Client: The target is diphthamide biosynthesis protein 3 from Bilateria, possibly just one domain of it: MSVFHDEVEIEDFEYDEETETYSYPCPCGDRFLITREDLENGEDVATCPSCSLIVRVIYDQEQFVCGEVVSAPTSKELVKC

The starting binder is a nanobody, numbered sequentially along its chain: QVQLQESGGGLVQPGGSLRLSCAASGRISDIRYTSWFRQAPGKEREFVAVAYSKYGREFYADSVQGRFTVSRDDAKNTVYLQMNSLKPEDTAVYYCAILGRDEHHRLEWYWGQGTQVTVSS

A model of the two together, with the target as the first chain:
Amino acid sequence: MSVFHDEVEIEDFEYDEETETYSYPCPCGDRFLITREDLENGEDVATCPSCSLIVRVIYDQEQFVCGEVVSAPTSKELVKC
Amino acid sequence: QVQLQESGGGLVQPGGSLRLSCAASGRISDIRYTSWFRQAPGKEREFVAVAYSKYGREFYADSVQGRFTVSRDDAKNTVYLQMNSLKPEDTAVYYCAILGRDEHHRLEWYWGQGTQVTVSS
């Protein structure tokens, strides 16, 4: 088996506001990546661009996934992100 | 301020064994990985082995699986790489690396200076 599988809290990732990407060091010397958009879509797997290793990202999905999207004209609730 | 020092490299015949050591000094906290890398002349540095600080897990590059063993002596704050059944293609400078946090609280890699391993008849 050549794939590392670990679980890492999102708080341990470094966040780049310009690219909106979270990163975490990979044993191979590169970094695992997952974007804010990925997290908002419910993804929880960060991947390394240089190797096949993956890590599971532990995070509170409610902070990244908007609730139901309900829009005017008849909506009485707004979804906050 | 964090310093890593490798030792144990040298010249060995094919089929032989060496044990590399990596001693860490300075303040490193929250150690996540303790790894070995190597770089042969004219080639890019490549991963060899890693020991995770959690769960006692270890992973090896395919080229060394079954021949190399990484271990840690916490009492001495020292990491070892036992290399058995050495082959000429294992010839390289071997680097110890630790992923952890220093006084600035950022996760960063700390590298040693490297130790030469030469396998030739």

Where on the target does it sit?

Consultant: On a strand and loop surface. One side is acidic, with the target's D6, E7, E9 and D12 near H5. The other is greasier, with P25, C26, P27 and C28 beside Y24, F32 and L53. The binder's R32 and R101 form salt bridges with D12, and its Y33 hydrogen-bonds to the backbone of P25 and packs against P25, C26 and P27. Every structure and every verdict on binding here comes from a structure prediction model; no assay has tested any of it.

Client: Start with CDR2. The binder's Y52 packs against the target's P27, while Y55 only grazes D6. If we make Y52F+Y55L, do we lose affinity?

Consultant: No, the model predicts that we gain it. F52 now packs against H5, D6 and P27, and L55 covers D6 and E7. Probably the two nonpolar side chains bury more surface, though the pair can't be split. Both carry forward.

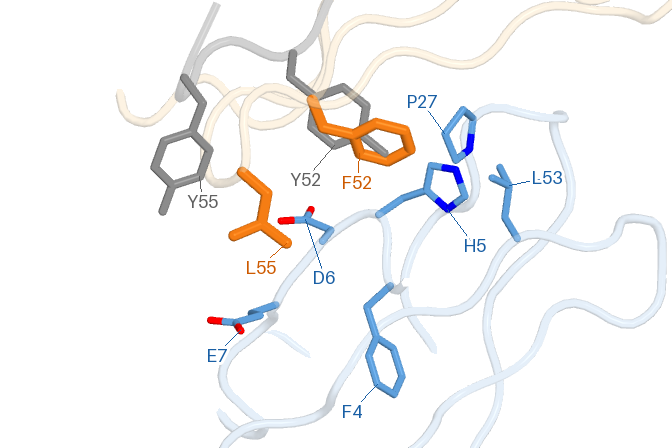
Y52F+Y55L, with the old side chains in gray, the new ones in orange and the target's H5, D6, E7 and P27 among the residues in blue. These views use one predicted model apiece and draw its polar contacts as dashes; a bond that most other predictions lack is treated as absent in the text.

Client: Next, Y33 with its P25 hydrogen bond, and K54, which packs on the target's E7. Would you expect Y33W+K54R to help this binder engage the target?

Consultant: No, it is predicted to hinder engagement. W33 hydrogen-bonds to D6 and packs against D6, Y24, P27, F32 and V55, and R54 adds a salt bridge with E9. Yet the bond to P25 is gone, which may cost more than the new contacts return. We keep Y33 and K54.

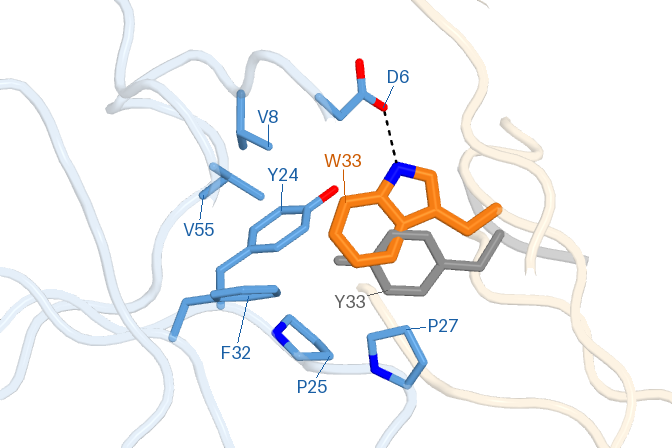
Y33W from the Y33W+K54R trial, near the target's D6, Y24, P27 and F32.

Client: Back to F52, which touches the target's H5, D6 and P27. Could you describe how the F52H variant fares against the best design so far?

Consultant: It fares worse, by prediction. H52 keeps H5 and D6 and gains a hydrogen bond to D6, but leaves P27. Y33 also loses its hold on P25. A polar ring is likely a poorer partner for proline than a phenyl. F52 stays.

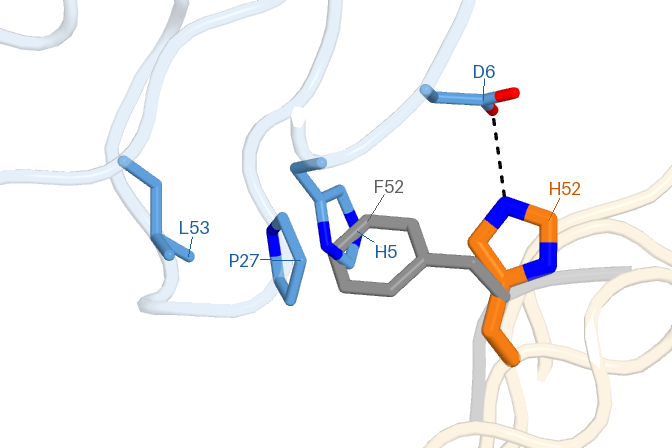
F52H, beside the target's H5, D6 and P27.

Client: Is F52Q, at the same spot, a gain-of-affinity substitution?

Consultant: No, it reduces predicted affinity. The Q52 side chain hydrogen-bonds to the backbone of H5 and still packs on H5 and D6, but P27 is lost again, and Y33 no longer packs on P25 or C26. The likely cost is swapping an aromatic ring for a polar chain. F52 stays.

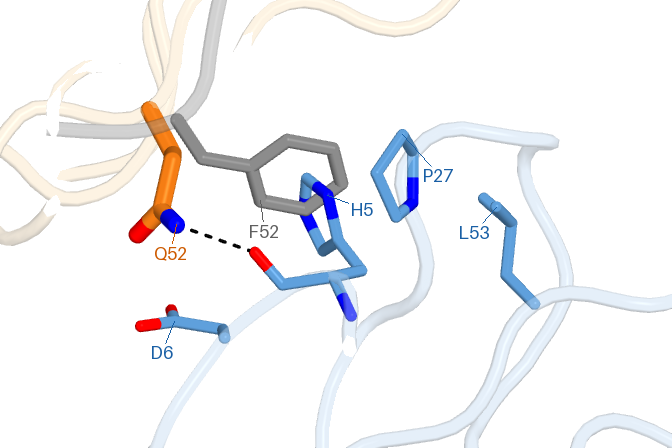
F52Q, beside the target's H5, D6 and P27.

Client: Consider Y33 together with R57, which packs on the target's H5. If we make Y33W+R57S, do we lose affinity?

Consultant: Yes, predicted affinity falls a long way. The model can't place either new side chain with confidence, so there are no contacts to explain the drop, and the pair doesn't say which substitution is to blame. Neither is kept.

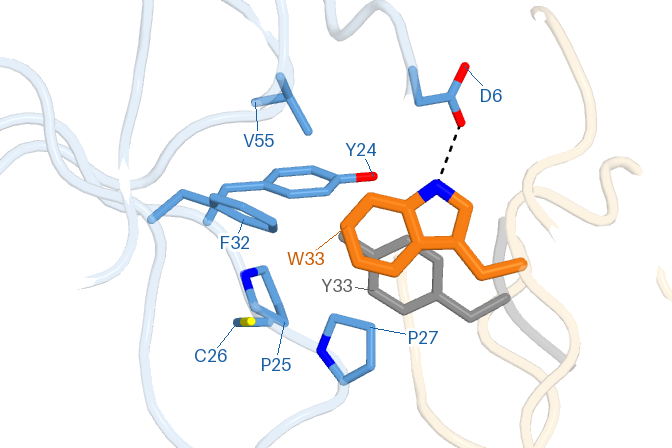
Y33W from the Y33W+R57S trial, near the target's P25, C26 and P27.

Client: T34, in CDR1, has no steady contact with the target. Would you expect T34D to help this binder engage it?

Consultant: Yes, it is predicted to help. D34 has no steady target contact either, so the contacts don't explain the gain. D34 joins the best design so far.

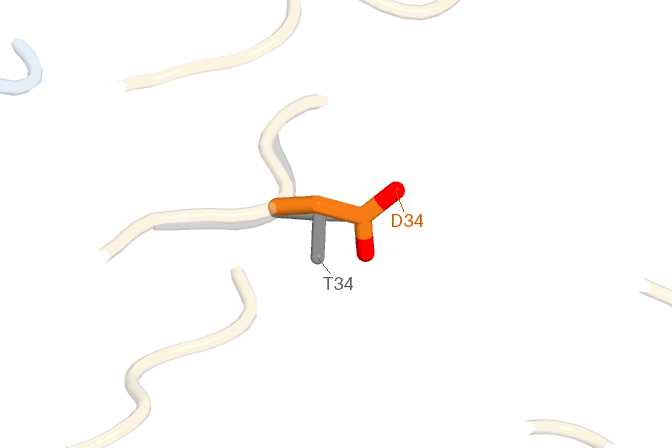
T34D, with no target residue close enough to be drawn.

Client: F52 now reaches the target's L53 as well as H5, D6 and P27. How does the F52S variant fare against the best design so far?

Consultant: Far worse, the model predicts. S52 only brushes H5 and D6, and the neighbouring K54 and R57 lose their packing on E7 and H5. Serine is probably too small to fill the space the ring occupied. F52 stays.

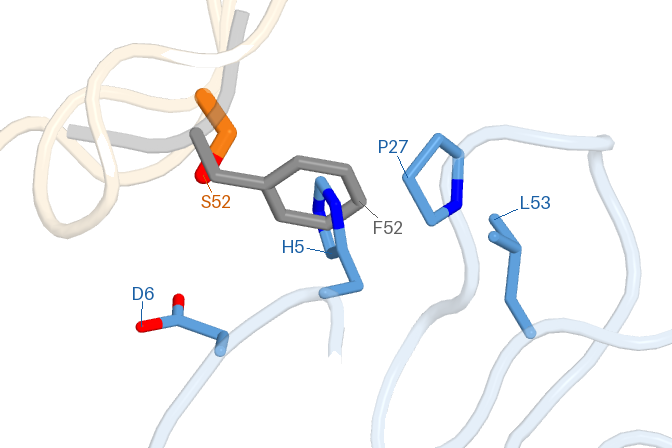
F52S, beside the target's H5, D6, P27 and L53.

Client: F59 packs on the target's L53, next to F52's patch. Is F52I+F59I a gain-of-affinity substitution?

Consultant: No, it is predicted to reduce affinity. I52 keeps only H5, while I59 touches H5 and L53. L55 and K54 also lose E7. Greasy character alone doesn't seem to replace the aromatic rings, though the pair leaves each one's share open. Both phenylalanines stay.

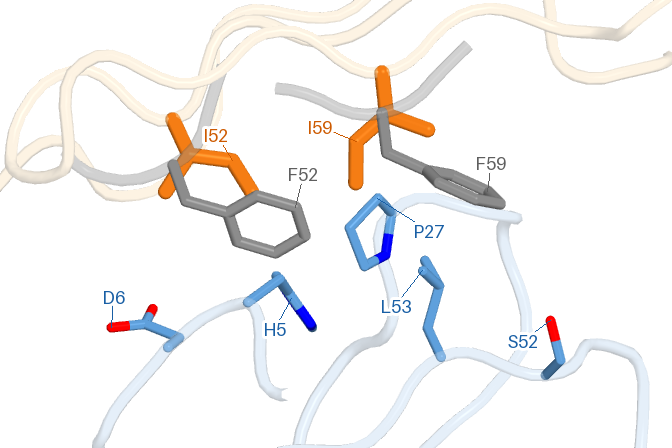
F52I+F59I, beside the target's H5, D6, P27 and L53.

Client: Y33 hydrogen-bonds to the backbone of the target's P25 and packs on P25 and P27; V50 also packs on P27. If we make Y33V+V50I, do we lose affinity?

Consultant: Yes, and the predicted loss is large. Neither new side chain gets a reliable placement. Valine can't make a side-chain hydrogen bond to P25, which may contribute, but V50I can't be cleared. Y33 and V50 stay.

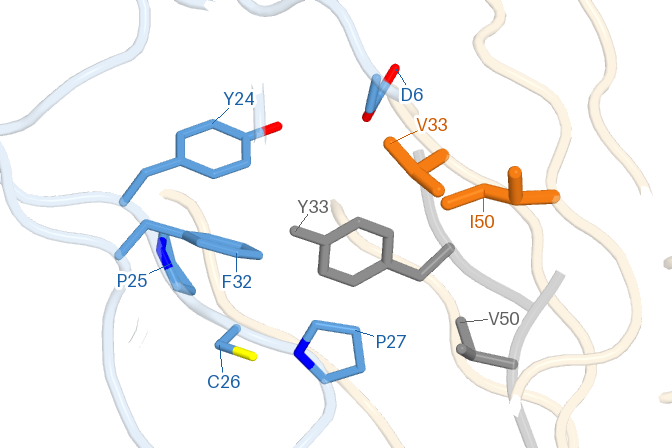
Y33V+V50I, near the target's Y24, P25, C26 and P27.

Client: F52 still covers H5, D6, P27 and L53 on the target, and F59 packs on L53. Would you expect F52H+F59M to help this binder engage the target?

Consultant: No, it is predicted to hinder engagement. H52 packs on and hydrogen-bonds to D6 but drops H5, P27 and L53. M59 keeps L53. The shrunken contact at 52 is the likelier problem, since F52H also did worse alone. Neither is kept.

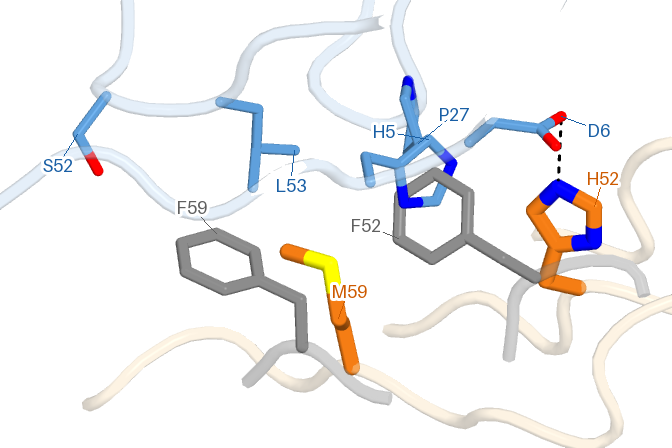
F52H+F59M, beside the target's H5, D6, P27 and L53.

Client: R32 forms a salt bridge with the target's D12 and hydrogen-bonds to Y24. How does R32G+F52L, which also changes the F52 patch, fare against the best design so far?

Consultant: Far worse, by prediction. G32 has no steady target contact, and L52 keeps H5 and P27 but not D6 or L53. K54 gains a salt bridge with D6, which doesn't rescue the design. Losing R32's charge facing an acidic residue probably hurts, but F52L may share the blame. R32 and F52 stay.

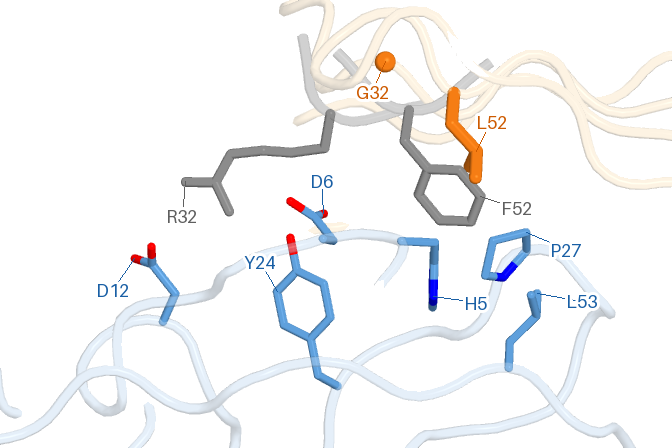
R32G+F52L, near the target's H5, D6, D12, Y24 and P27.

Client: Now that D34 is in place, is Y33W+R57S a gain-of-affinity substitution? Y33 still bonds to the target's P25, and R57 packs on H5.

Consultant: No, it reduces predicted affinity, though less drastically than before D34. This time W33 is placed, packing on P25, C26 and P27, and the S57 side chain hydrogen-bonds to the backbone of H5. The missing bond from position 33 to P25 is a plausible cause, but the pair stays unresolved. Y33 and R57 remain.

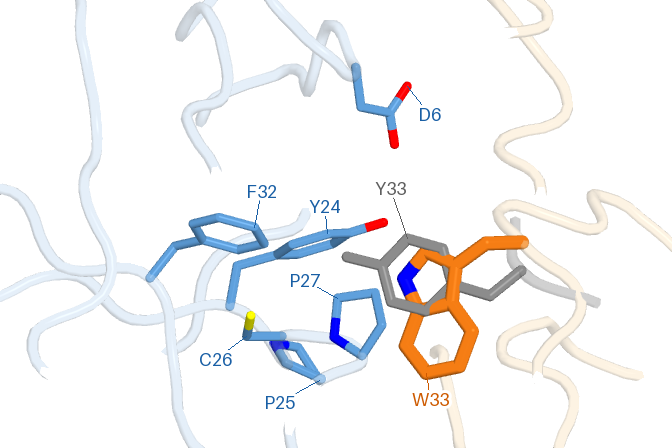
Y33W from the Y33W+R57S trial on the D34 background, near the target's P25, C26 and P27.

Client: S35 has no steady contact with the target. If we make S35Q, do we lose affinity?

Consultant: No, predicted affinity is about the same. The Q35 side chain hydrogen-bonds to the backbone of P27 and packs on it, so new contacts don't guarantee a gain. Some hidden cost may offset them. With no improvement, S35 stays.

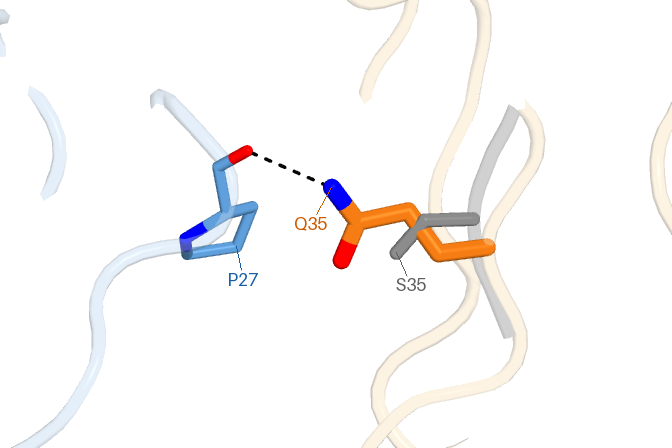
S35Q, beside the target's P27.

Client: Y33 bonds to and packs on the target's P25, and also packs on P27; E58 just skims H5. Would you expect Y33H+E58H to help this binder engage the target?

Consultant: No, the prediction is that it hinders engagement. H33 packs on C26 and P27 but loses P25 altogether, and H58 has no steady contact. Position 33 probably matters more, as E58 had little to lose, but the pair doesn't prove it. Both originals stay.

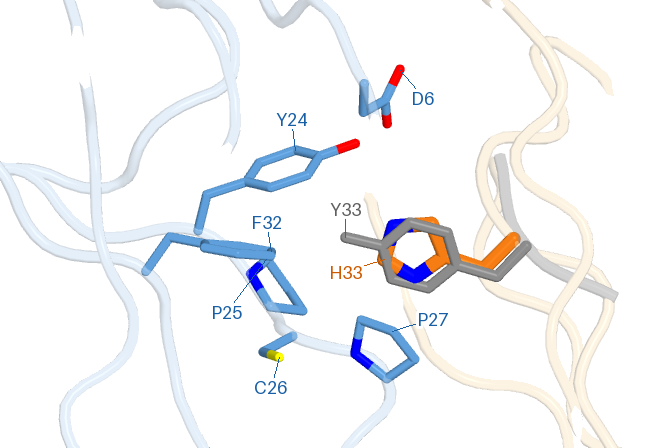
Y33H from the Y33H+E58H trial, near the target's P25, C26 and P27.

Client: F52 packs on the target's H5, D6, P27 and L53. How does the larger aromatic in the F52W variant fare against the best design so far?

Consultant: It is predicted to fare worse. W52 hydrogen-bonds to D6 and packs on D6, P27, F32 and V55, but leaves H5 and L53, while L55 and K54 lose their packing on E7. Tryptophan is probably too bulky for this spot. F52 stays.

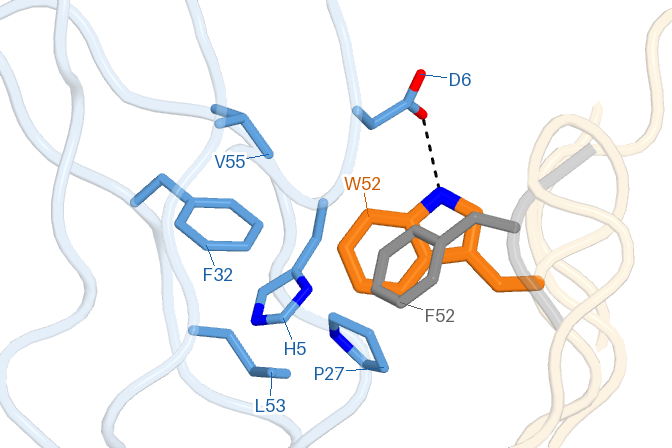
F52W, near the target's H5, D6, P27, F32 and V55.

Client: K54 packs on the target's E7 and R57 on H5. Is K54R+R57K a gain-of-affinity substitution?

Consultant: Yes, predicted affinity improves by a large margin. The R54 side chain hydrogen-bonds to the backbone of E7 and forms a salt bridge with E9. The K57 side chain hydrogen-bonds to the backbone of S2 and F4 and still packs on H5. Positive charge suits this acidic edge, though the two can't be credited separately. Both carry forward.

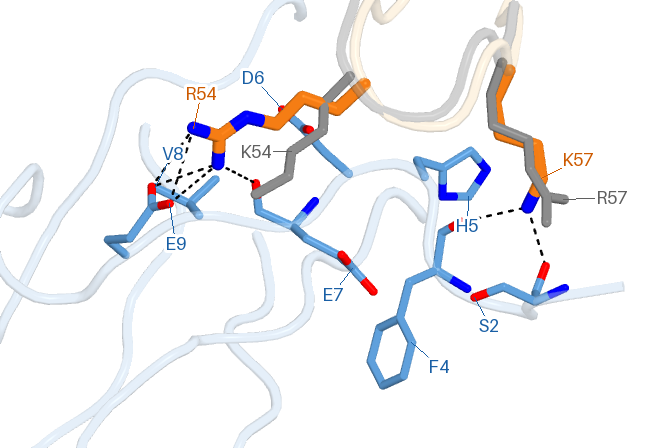
K54R+R57K, near the target's S2, F4, H5, E7 and E9.

Client: Y33, with its hydrogen bond to the target's P25 and packing on P25 and P27, hasn't yet been changed alone to tryptophan. If we make Y33W, do we lose affinity?

Consultant: Yes, predicted affinity falls. W33 still packs on P25 and P27, but the hydrogen bond to P25 is gone. That loss is the likeliest reason, and here no partner substitution clouds the result. Y33 stays.

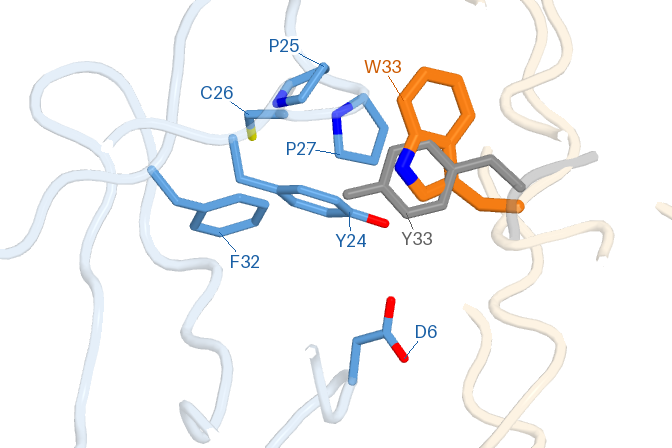
Y33W alone, near the target's P25, C26 and P27.

Client: L107, in CDR3, packs on the target's D12 and Y24, and F52 holds its usual patch. Would you expect F52I+L107Q to help this binder engage the target?

Consultant: No, it is predicted to hinder engagement badly. Neither side chain is placed with confidence, so the contacts give no reason, and the blame can't be divided. F52 and L107 stay.

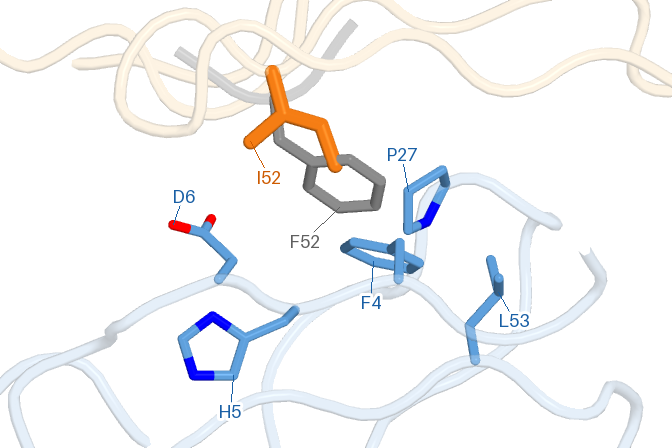
F52I from the F52I+L107Q trial, beside the target's H5, D6, P27 and L53.

Client: Which design is the overall best?

Consultant: The start plus Y52F, Y55L, T34D, K54R and R57K, with predicted binding far better than the start's: QVQLQESGGGLVQPGGSLRLSCAASGRISDIRYDSWFRQAPGKEREFVAVAFSRLGKEFYADSVQGRFTVSRDDAKNTVYLQMNSLKPEDTAVYYCAILGRDEHHRLEWYWGQGTQVTVSS

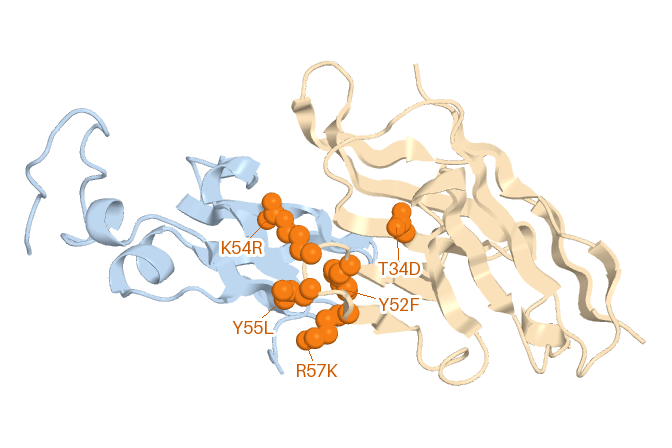
The whole final complex, with the target in pale blue, the binder in pale orange and the side chains that differ from the start as orange spheres.

Client: So what does this target want from a binder?

Consultant: The predictions favor a phenylalanine at 52, set among the target's H5, D6, P27 and L53. Histidine, glutamine, serine and tryptophan each do worse there alone, so avoid polar, tiny or oversized replacements; isoleucine and leucine fail only in company. At 33 they favor tyrosine, which combines packing with a hydrogen bond to P25's backbone. Tryptophan alone does worse, and histidine and valine do worse in pairs.

Along the acidic edge, positive charge looks useful: R54 toward E9, K57 by the S2 to F4 loop, and R32 and R101 toward D12. But R54 and K57 succeed as a pair, R32 is lost only alongside F52L, and R101 is never varied. Leucine at 55 covers D6 and E7, though it arrives together with F52. V50, F59 and L107 also supply greasy contacts, but are tested only in pairs.

Client: And the general caution?

Consultant: Don't judge a substitution by its new contacts alone. W33 and W52 gain some and are still predicted to bind worse, Q35 gains some for no predicted benefit, and D34 helps without any the model can show.